The target is a core-binding (CB) domain-containing protein from Geobacillus sp. WSUCF-018B.

Target sequence: MMKNIEKDSLLLSQVIPYFHEWLKTRGMREATLRGYKMDINQFQKWLAARSNGPIFVNEINRQHIEGFVHYLTHERKCKPRTINRKINAMSTFFNFLKKKKIVEENPLEDFERVKVPDSERIYLTKEEIEAIIKSM

Starting minibinder sequence: SDLIFVSLRIVEVGDEIILTVSLIRVDENGDREVLSSVTVRYDKDTGEIVLDIEADDKAEFFEEIRDALKEGLKLFLERIDRVEREREREREQ

The two are predicted to dock like this:
């Protein structure tokens, strides 16, 4: 029950289970649900490692998002496609919080996605394609 | 509720034959998101075949699309053979 809690006192740890329960009621496929859970939990862990105290949801801002993207890029060395998927999951989460009036703004609103480089490219012969088909 | 499915498309565009196999998510609003894809292109002029992959986990992706990709590659080769036969027939005229 979130409506009996003041917005300025809501912890990230308090709202994440509420979001996960909301996702379950939406009838999502298990793979999609797992993806959201993993992405939001990773963000929570990153914030917790950098925090000396409680993490209030209304204090999460654009600089936290930029820091997390920097962490994903330079420390985890995630591919741009992976980073963008995580950004999308977080935007869904904060839109949920905004809709529930737990936060006033989504800190990812209009946040630019990371540029995705050209796809990995492989040159093949017809014979190599035939071999691939046989190995399948 | 979201739906995840495999999409297979083969098209001829200009001087290319293009096979695309994708994992697509459709959300409850009908919005589509391509989760992963592989594109195989044949250039009629050079004979080059190029495969481009966009996937975070290639092993998992190829496991999920295995049957569709196998059928797509067979159709892709058949299309190439037909184009080459048509070009040979035109030269004999």
């Amino acid at each position: 029950m979130m409506k009996n809690i003041e917005k300025d006192s809501l912890l990230l740890s308090q709202v994440i289970p509420y979001f996960h329960e909301w996702l379950k009621t939406r009838g999502m496929r298990e793979a999609t649900l797992r993806g959201y859970k993993m992405d939001i939990n990773q963000f929570q862990k990153w914030l917790a490692a950098r925090s000396n105290g409680p993490i209030f949801v209304n204090e999460i801002n654009r600089q936290h998002i930029e820091g997390f993207v920097h962490y994903l890029t330079h420390e985890r060395k995630c591919k741009p496609r992976t980073i963008n998927r995580k950004i999308n999951a977080m935007s869904t989460f904060f839109n949920f919080l905004k809709k529930k009036k737990i936060v006033e703004e989504n800190p990812l609103e209009d946040f630019e996605r990371v540029k995705v480089p050209d796809s990995e490219r492989i040159y093949l012969t017809k014979e190599e394609i035939e071999a691939i088909i046989k190995s399948m | 509720s979201d739906l995840i499915f495999v999409s297979l498309r083969i098209v001829e565009v200009g001087d290319e034959i293009i096979l695309t196999v994708s994992l697509i998510r459709v959300d409850e609003n009908g919005d589509r998101e391509v989760l992963s894809s592989v594109t195989v292109r044949y250039d009629k002029d050079t004979g080059e075949i190029v495969l481009d992959i966009e996937a975070d986990d290639k092993a998992e992706f190829f496991e999920e699309i295995r049957d569709a990709l196998k059928e797509g590659l067979k159709l892709f080769l058949e299309r190439i053979d037909r184009v080459e036969r048509e070009r040979e027939r035109e030269r004999e005229q």

All structures and effects described here come from a predictive model, not from measurement, and may not reflect real binding.

The first mutant changes the binder's glutamate 54 to asparagine, which is predicted to be harmless but no improvement. In strand 4, Glu54 forms a salt bridge with target Arg81, and the neutral amide replaces it with a hydrogen bond to the same arginine. A charge seems unnecessary here. The starting design remains the parent, the best design so far.

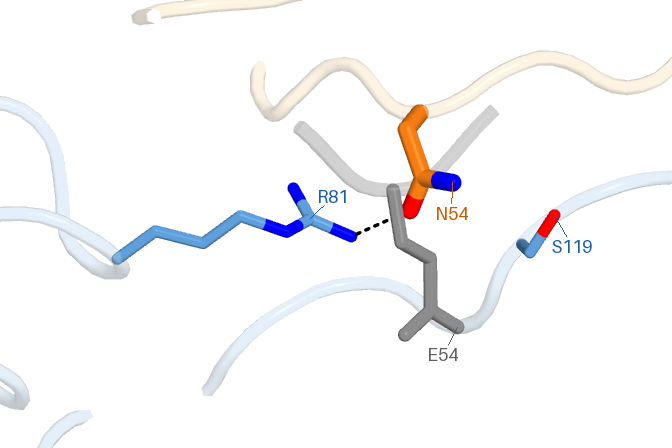
Glutamate 54 to asparagine is shown with target Arg81 and Ser119, with the old side chain gray, the new one orange and target residues blue. These views use one predicted model apiece and draw its polar contacts as dashes; the text follows the consensus of the predictions, so the two can differ.

Changing asparagine 29 to aspartate has a positive predicted effect. This binder loop residue has no stable contact as Asn29, whereas Asp29 forms a salt bridge with target Lys45. Binder Asp27 and Asp31 also pair with target Arg76 and Lys86, although Asp31 now lies near the like-charged target Asp39. Added negative charge probably suits this largely basic surface. The mutant becomes the parent.

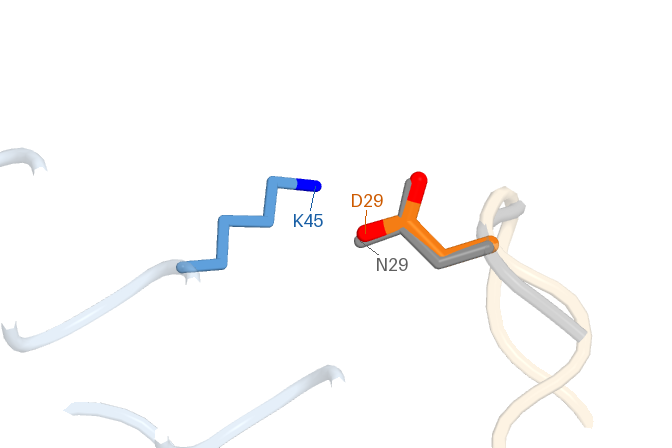
Asparagine 29 to aspartate is shown with target Lys45, the old binder overlaid on the new pose.

With glutamate 33 to aspartate and glutamate 54 to asparagine, the binder is more likely to bind, by the model. In strand 3, Asp33 keeps the glutamate's contacts with target Cys78, Lys79 and Thr82, and its shorter side chain adds a hydrogen bond to Thr82. Asn54 gives up the Arg81 salt bridge but stays against target Ser119. Asn54 alone made no difference in the earlier parent, which points to Asp33 without isolating it. Both changes are carried forward.

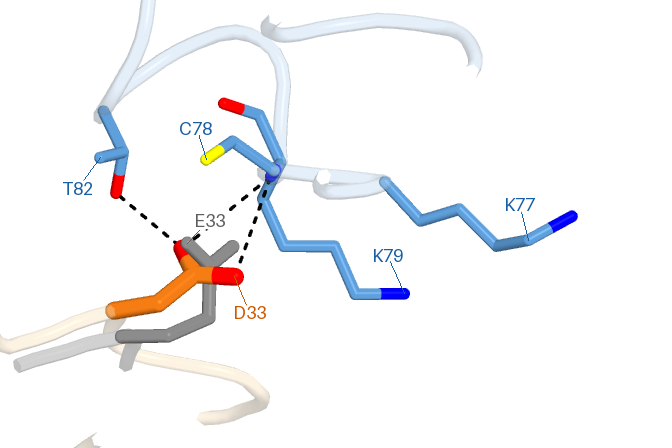
Glutamate 33 to aspartate is shown with target Lys77, Cys78, Lys79 and Thr82.

Aspartate 27 to glutamate is predicted to be harmful. This strand 2 residue keeps its salt bridge with target Arg76, but binder Asp29 switches from target Lys45 to Arg76 as well. The longer side chain may disturb how the neighboring acids divide their partners. The parent is retained.

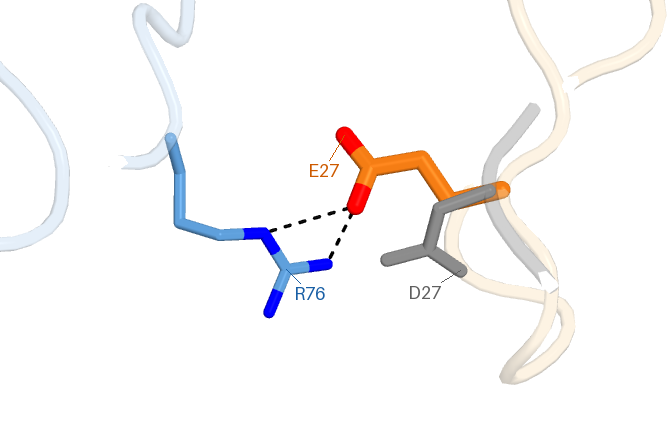
Aspartate 27 to glutamate is shown with target Arg76.

For arginine 25 to isoleucine with leucine 77 to phenylalanine, the predicted effect is strongly negative. In the parent, Arg25 of strand 2 hydrogen-bonds to the backbone of target Arg76 and Lys77, while Leu77 of helix 1 rests against target Lys126, Ile129 and Glu130. Isoleucine cannot supply those bonds, and phenylalanine may be too bulky. The model cannot place the mutant reliably, so both explanations are tentative, and neither change is kept.

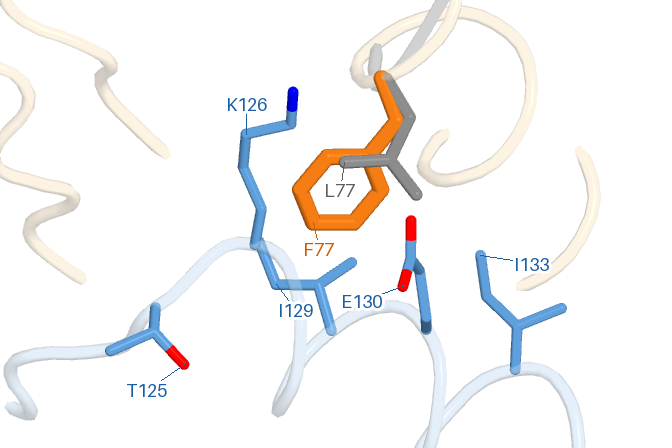
Leucine 77 to phenylalanine is shown with target Lys126, Ile129 and Glu130, the mutant overlaid on the parent's pose.

Changing aspartate 52 to glycine and leucine 77 to valine makes the design less likely to bind, by the model. Gly52 in strand 4 cannot form the salt bridge with target Arg121. The smaller Val77 still reaches target Glu130 but no longer Lys126 or Ile129, and binder Ile80 also leaves Lys126. Either the lost charge pair or the thinner packing could be responsible. The parent stands.

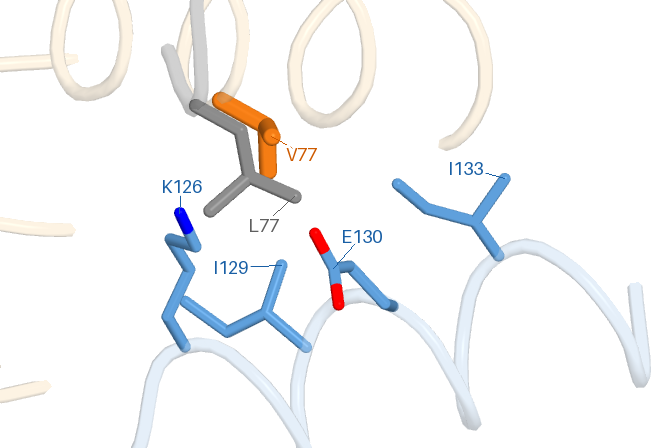
Leucine 77 to valine is shown with target Lys126, Ile129, Glu130 and Ile133.

Glutamate 48 to alanine has an essentially neutral predicted effect. Glu48 in strand 4 only grazes target Tyr123, and Ala48 has no lasting contact, so there appears to be little to lose. The change is not adopted.

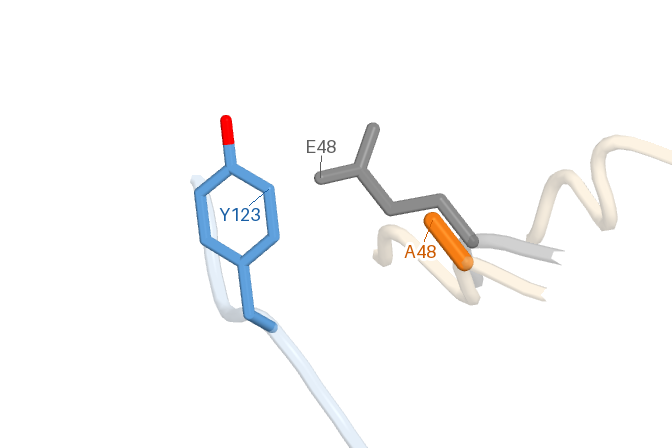
Glutamate 48 to alanine is shown with target Tyr123.

The pair valine 50 to leucine and arginine 66 to lysine is predicted to be harmless, with no real gain. Like the valine, Leu50 in strand 4 lies against target Arg121 and Tyr123, and Lys66 in helix 1 preserves the contact with target Met136. Both changes conserve the chemistry of their sites. The parent is unchanged.

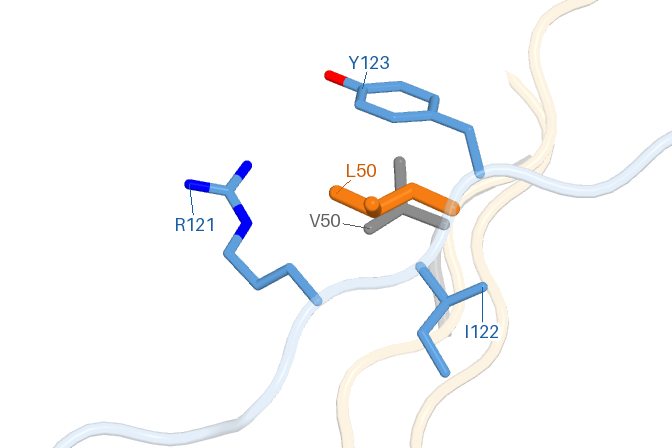
Valine 50 to leucine is shown with target Arg121, Ile122 and Tyr123.

Aspartate 31 to tyrosine is predicted to be helpful. In strand 3, Asp31 pairs with target Lys86 but also sits close to the acidic target Asp39. Tyr31 instead lies along Met38, Gln42 and Lys45 of a target helix and hydrogen-bonds to Asn41. Binder Val34 also gains a backbone hydrogen bond with target Thr82. Broader packing and relief of repulsion probably outweigh the lost salt bridge. This mutant is the new parent.

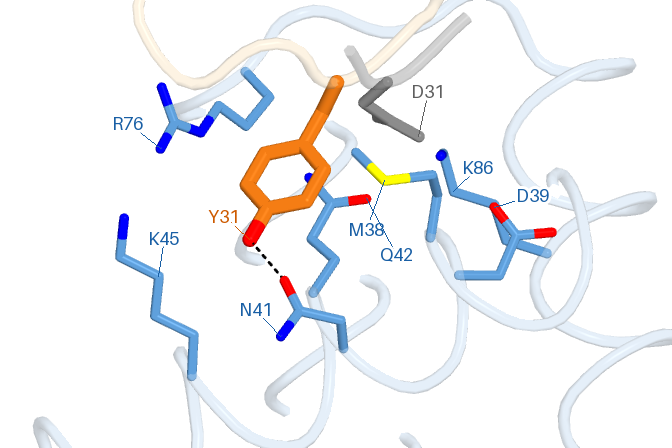
Aspartate 31 to tyrosine is shown with target Met38, Asp39, Asn41, Gln42, Lys45 and Lys86.

A mutant combining arginine 25 to leucine, arginine 32 to histidine and glutamate 48 to threonine is much less likely to bind, by the model. Leu25 loses the hydrogen bonds to the backbone of target Arg76 and Lys77. His32 drops only marginal contacts, and Thr48 still touches target Tyr123. Binder Tyr31 and Asp33 also lose their bonds to target Asn41 and Lys79. Removal of Arg25 is a plausible cause, but it is not tested alone. All three changes are discarded.

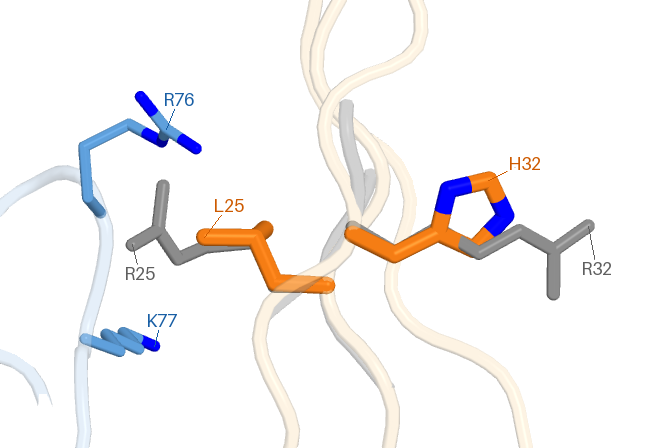
Arginine 25 to leucine and arginine 32 to histidine are shown with target Arg76 and Lys77, the old binder overlaid on the new pose.

The predicted effect of lysine 58 to proline is negative. Lys58 in helix 1 lies against target Glu120 and forms a salt bridge with it, whereas Pro58 has no persistent contact. Proline removes the complementary charge and may also strain the helix. The parent keeps its lysine.

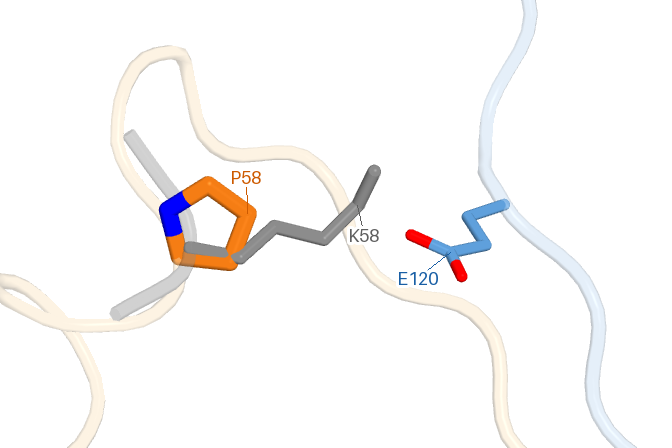
Lysine 58 to proline is shown with target Glu120.

Together, aspartate 33 to lysine and leucine 69 to asparagine are predicted to be very harmful. The parent's Asp33 hydrogen-bonds to target Thr82 and the Lys79 backbone, and Leu69 in helix 1 contacts target Met136. Lysine brings positive charge to a basic region, and asparagine puts a polar group at a hydrophobic contact. No dependable pose emerges to show which matters more, and the mutant is dropped.

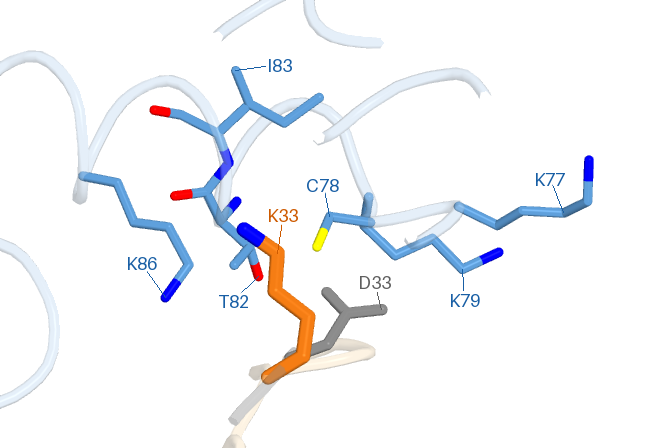
Aspartate 33 to lysine is shown with target Cys78, Lys79, Thr82 and Lys86, the mutant overlaid on the parent's pose.

Aspartate 33 to tyrosine with isoleucine 49 to leucine has a large negative predicted effect. Tyr33 reaches target Gln42 and Lys86 but forfeits the hydrogen bonds to Lys79 and Thr82, and binder Arg25, Tyr31 and Val34 lose hydrogen bonds too. Leu49 in strand 4 retains the backbone pairing with target Leu124 and the surrounding packing. The contacts suggest that the bulky ring disrupts the strand 3 network, though Leu49 may contribute. The parent is retained.

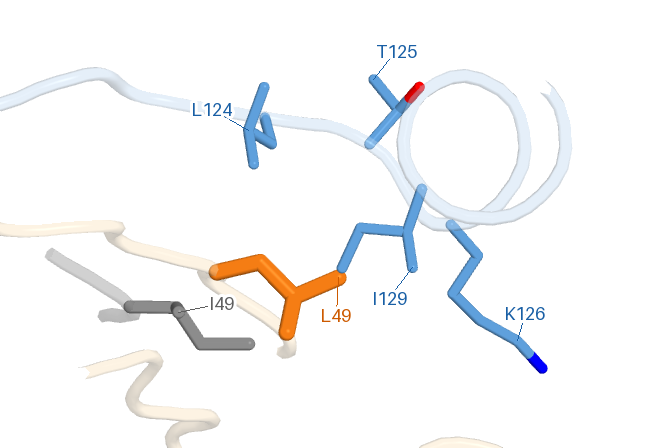
Isoleucine 49 to leucine is shown with target Leu124, Thr125, Lys126 and Ile129.

When leucine 35 is changed to phenylalanine, the design is far less likely to bind, by the model. Both side chains sit against target Lys79 from strand 3, so the contacts do not explain the loss. Leu35 stays.

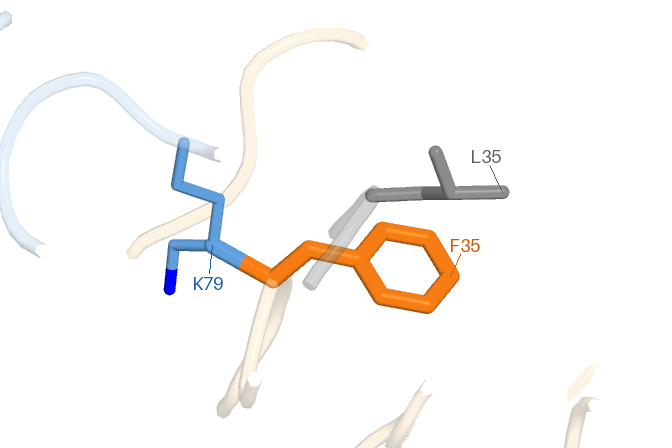
Leucine 35 to phenylalanine is shown with target Lys79.

For aspartate 33 to glutamate with isoleucine 53 to valine, the predicted effect is sharply negative. Glu33 keeps the charge but loses its hold on target Cys78, Lys79 and Thr82, and the contacts of binder Arg25 and Tyr31 erode. Val53 in strand 4 maintains the backbone bond to target Glu120. Glutamate did make contacts at position 33 in earlier parents, so its length may be a problem only in this setting, or Val53 may share responsibility. Neither change is kept.

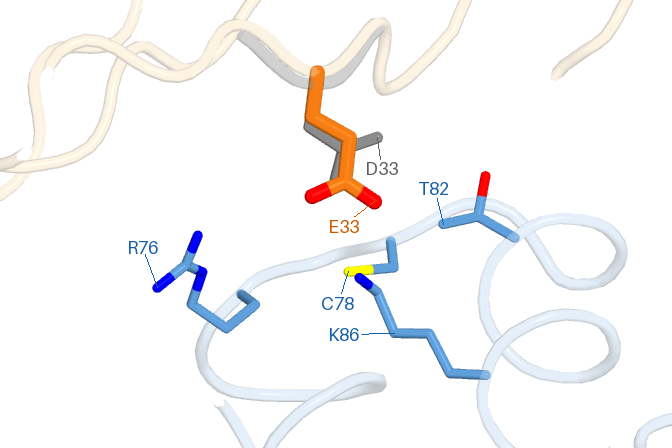
Aspartate 33 to glutamate is shown with target Arg76, Cys78, Thr82 and Lys86, the old binder overlaid on the new pose.

Changing tyrosine 31 to phenylalanine, valine 34 to glutamate and leucine 35 to glutamate is predicted to be highly harmful. Lacking the hydroxyl, Phe31 makes no bond to target Asn41 and only brushes Met38 and Lys86. The backbone bond at position 34 moves from target Thr82 to Arg85, Glu35 stays against Lys79, and binder Arg25 loses its backbone partners. Strand 3 appears to shift, for which no single change can be blamed. The parent stands.

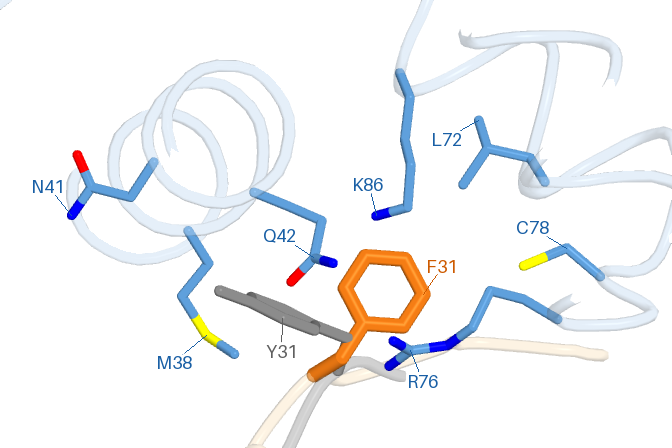
Tyrosine 31 to phenylalanine is shown with target Met38, Asn41, Gln42 and Lys86.

The combination of valine 11 to tryptophan, arginine 32 to glutamate and lysine 74 to arginine is predicted to be helpful. Trp11 in strand 1 and Glu32 in strand 3 remain peripheral, near target Arg29 and target Thr82 and Lys86, respectively. Arg74 in helix 1 touches target Ile133 more lightly than the lysine does, and binder Arg9 approaches the like-charged Arg29. These contacts do not account for the gain, although Glu32 may suit the basic surroundings. All three changes are carried forward.

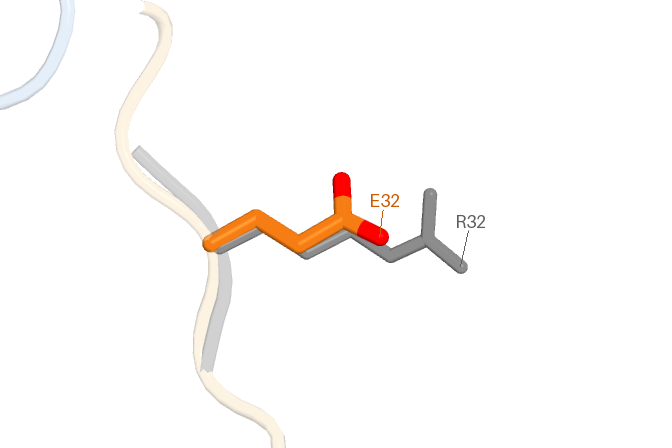
Arginine 32 to glutamate is shown with no target residue close enough to draw.

This mutant is the best design overall. By the model, it has a confident interface and is much more likely to bind than the starting design.

Final minibinder sequence: SDLIFVSLRIWEVGDEIILTVSLIRVDEDGYEDVLSSVTVRYDKDTGEIVLDINADDKAEFFEEIRDALKEGLRLFLERIDRVEREREREREQ

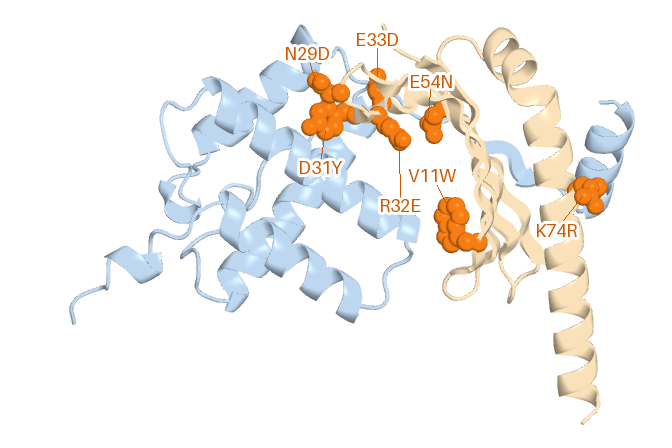
The final complex is shown with the target pale blue, the binder pale orange and the side chains that differ from the start as orange spheres.

The predictions favor a binder that pairs strand 4, through the backbones of Ile49, Leu51 and Ile53, with target Leu124, Ile122 and Glu120. Binder Asp52 and Lys58 supply opposite charges for target Arg121 and Glu120. In helix 1, hydrophobic Leu69, Leu73, Phe76 and Leu77 cover target Ile129, Ile133 and Met136, while Asp81 and Glu84 meet target Lys126.

On the target's other, largely basic surface, the model prefers aspartates at binder positions 27 and 29 for Arg76 and Lys45, and a tyrosine at 31 that both packs and hydrogen-bonds. It also favors a short acid at 33 for Thr82 and the Lys79 backbone, leucine at 35, and an arginine at 25 to donate hydrogen bonds to the target backbone. Positions 48, 50, 54 and 66 appear more tolerant. Glutamate at 27, phenylalanine at 35 and proline at 58 are each disfavored on their own. Hydrophobic replacements for Arg25, larger residues at 33 and changes of size at 77 also seem best avoided, although that evidence comes only from combined changes.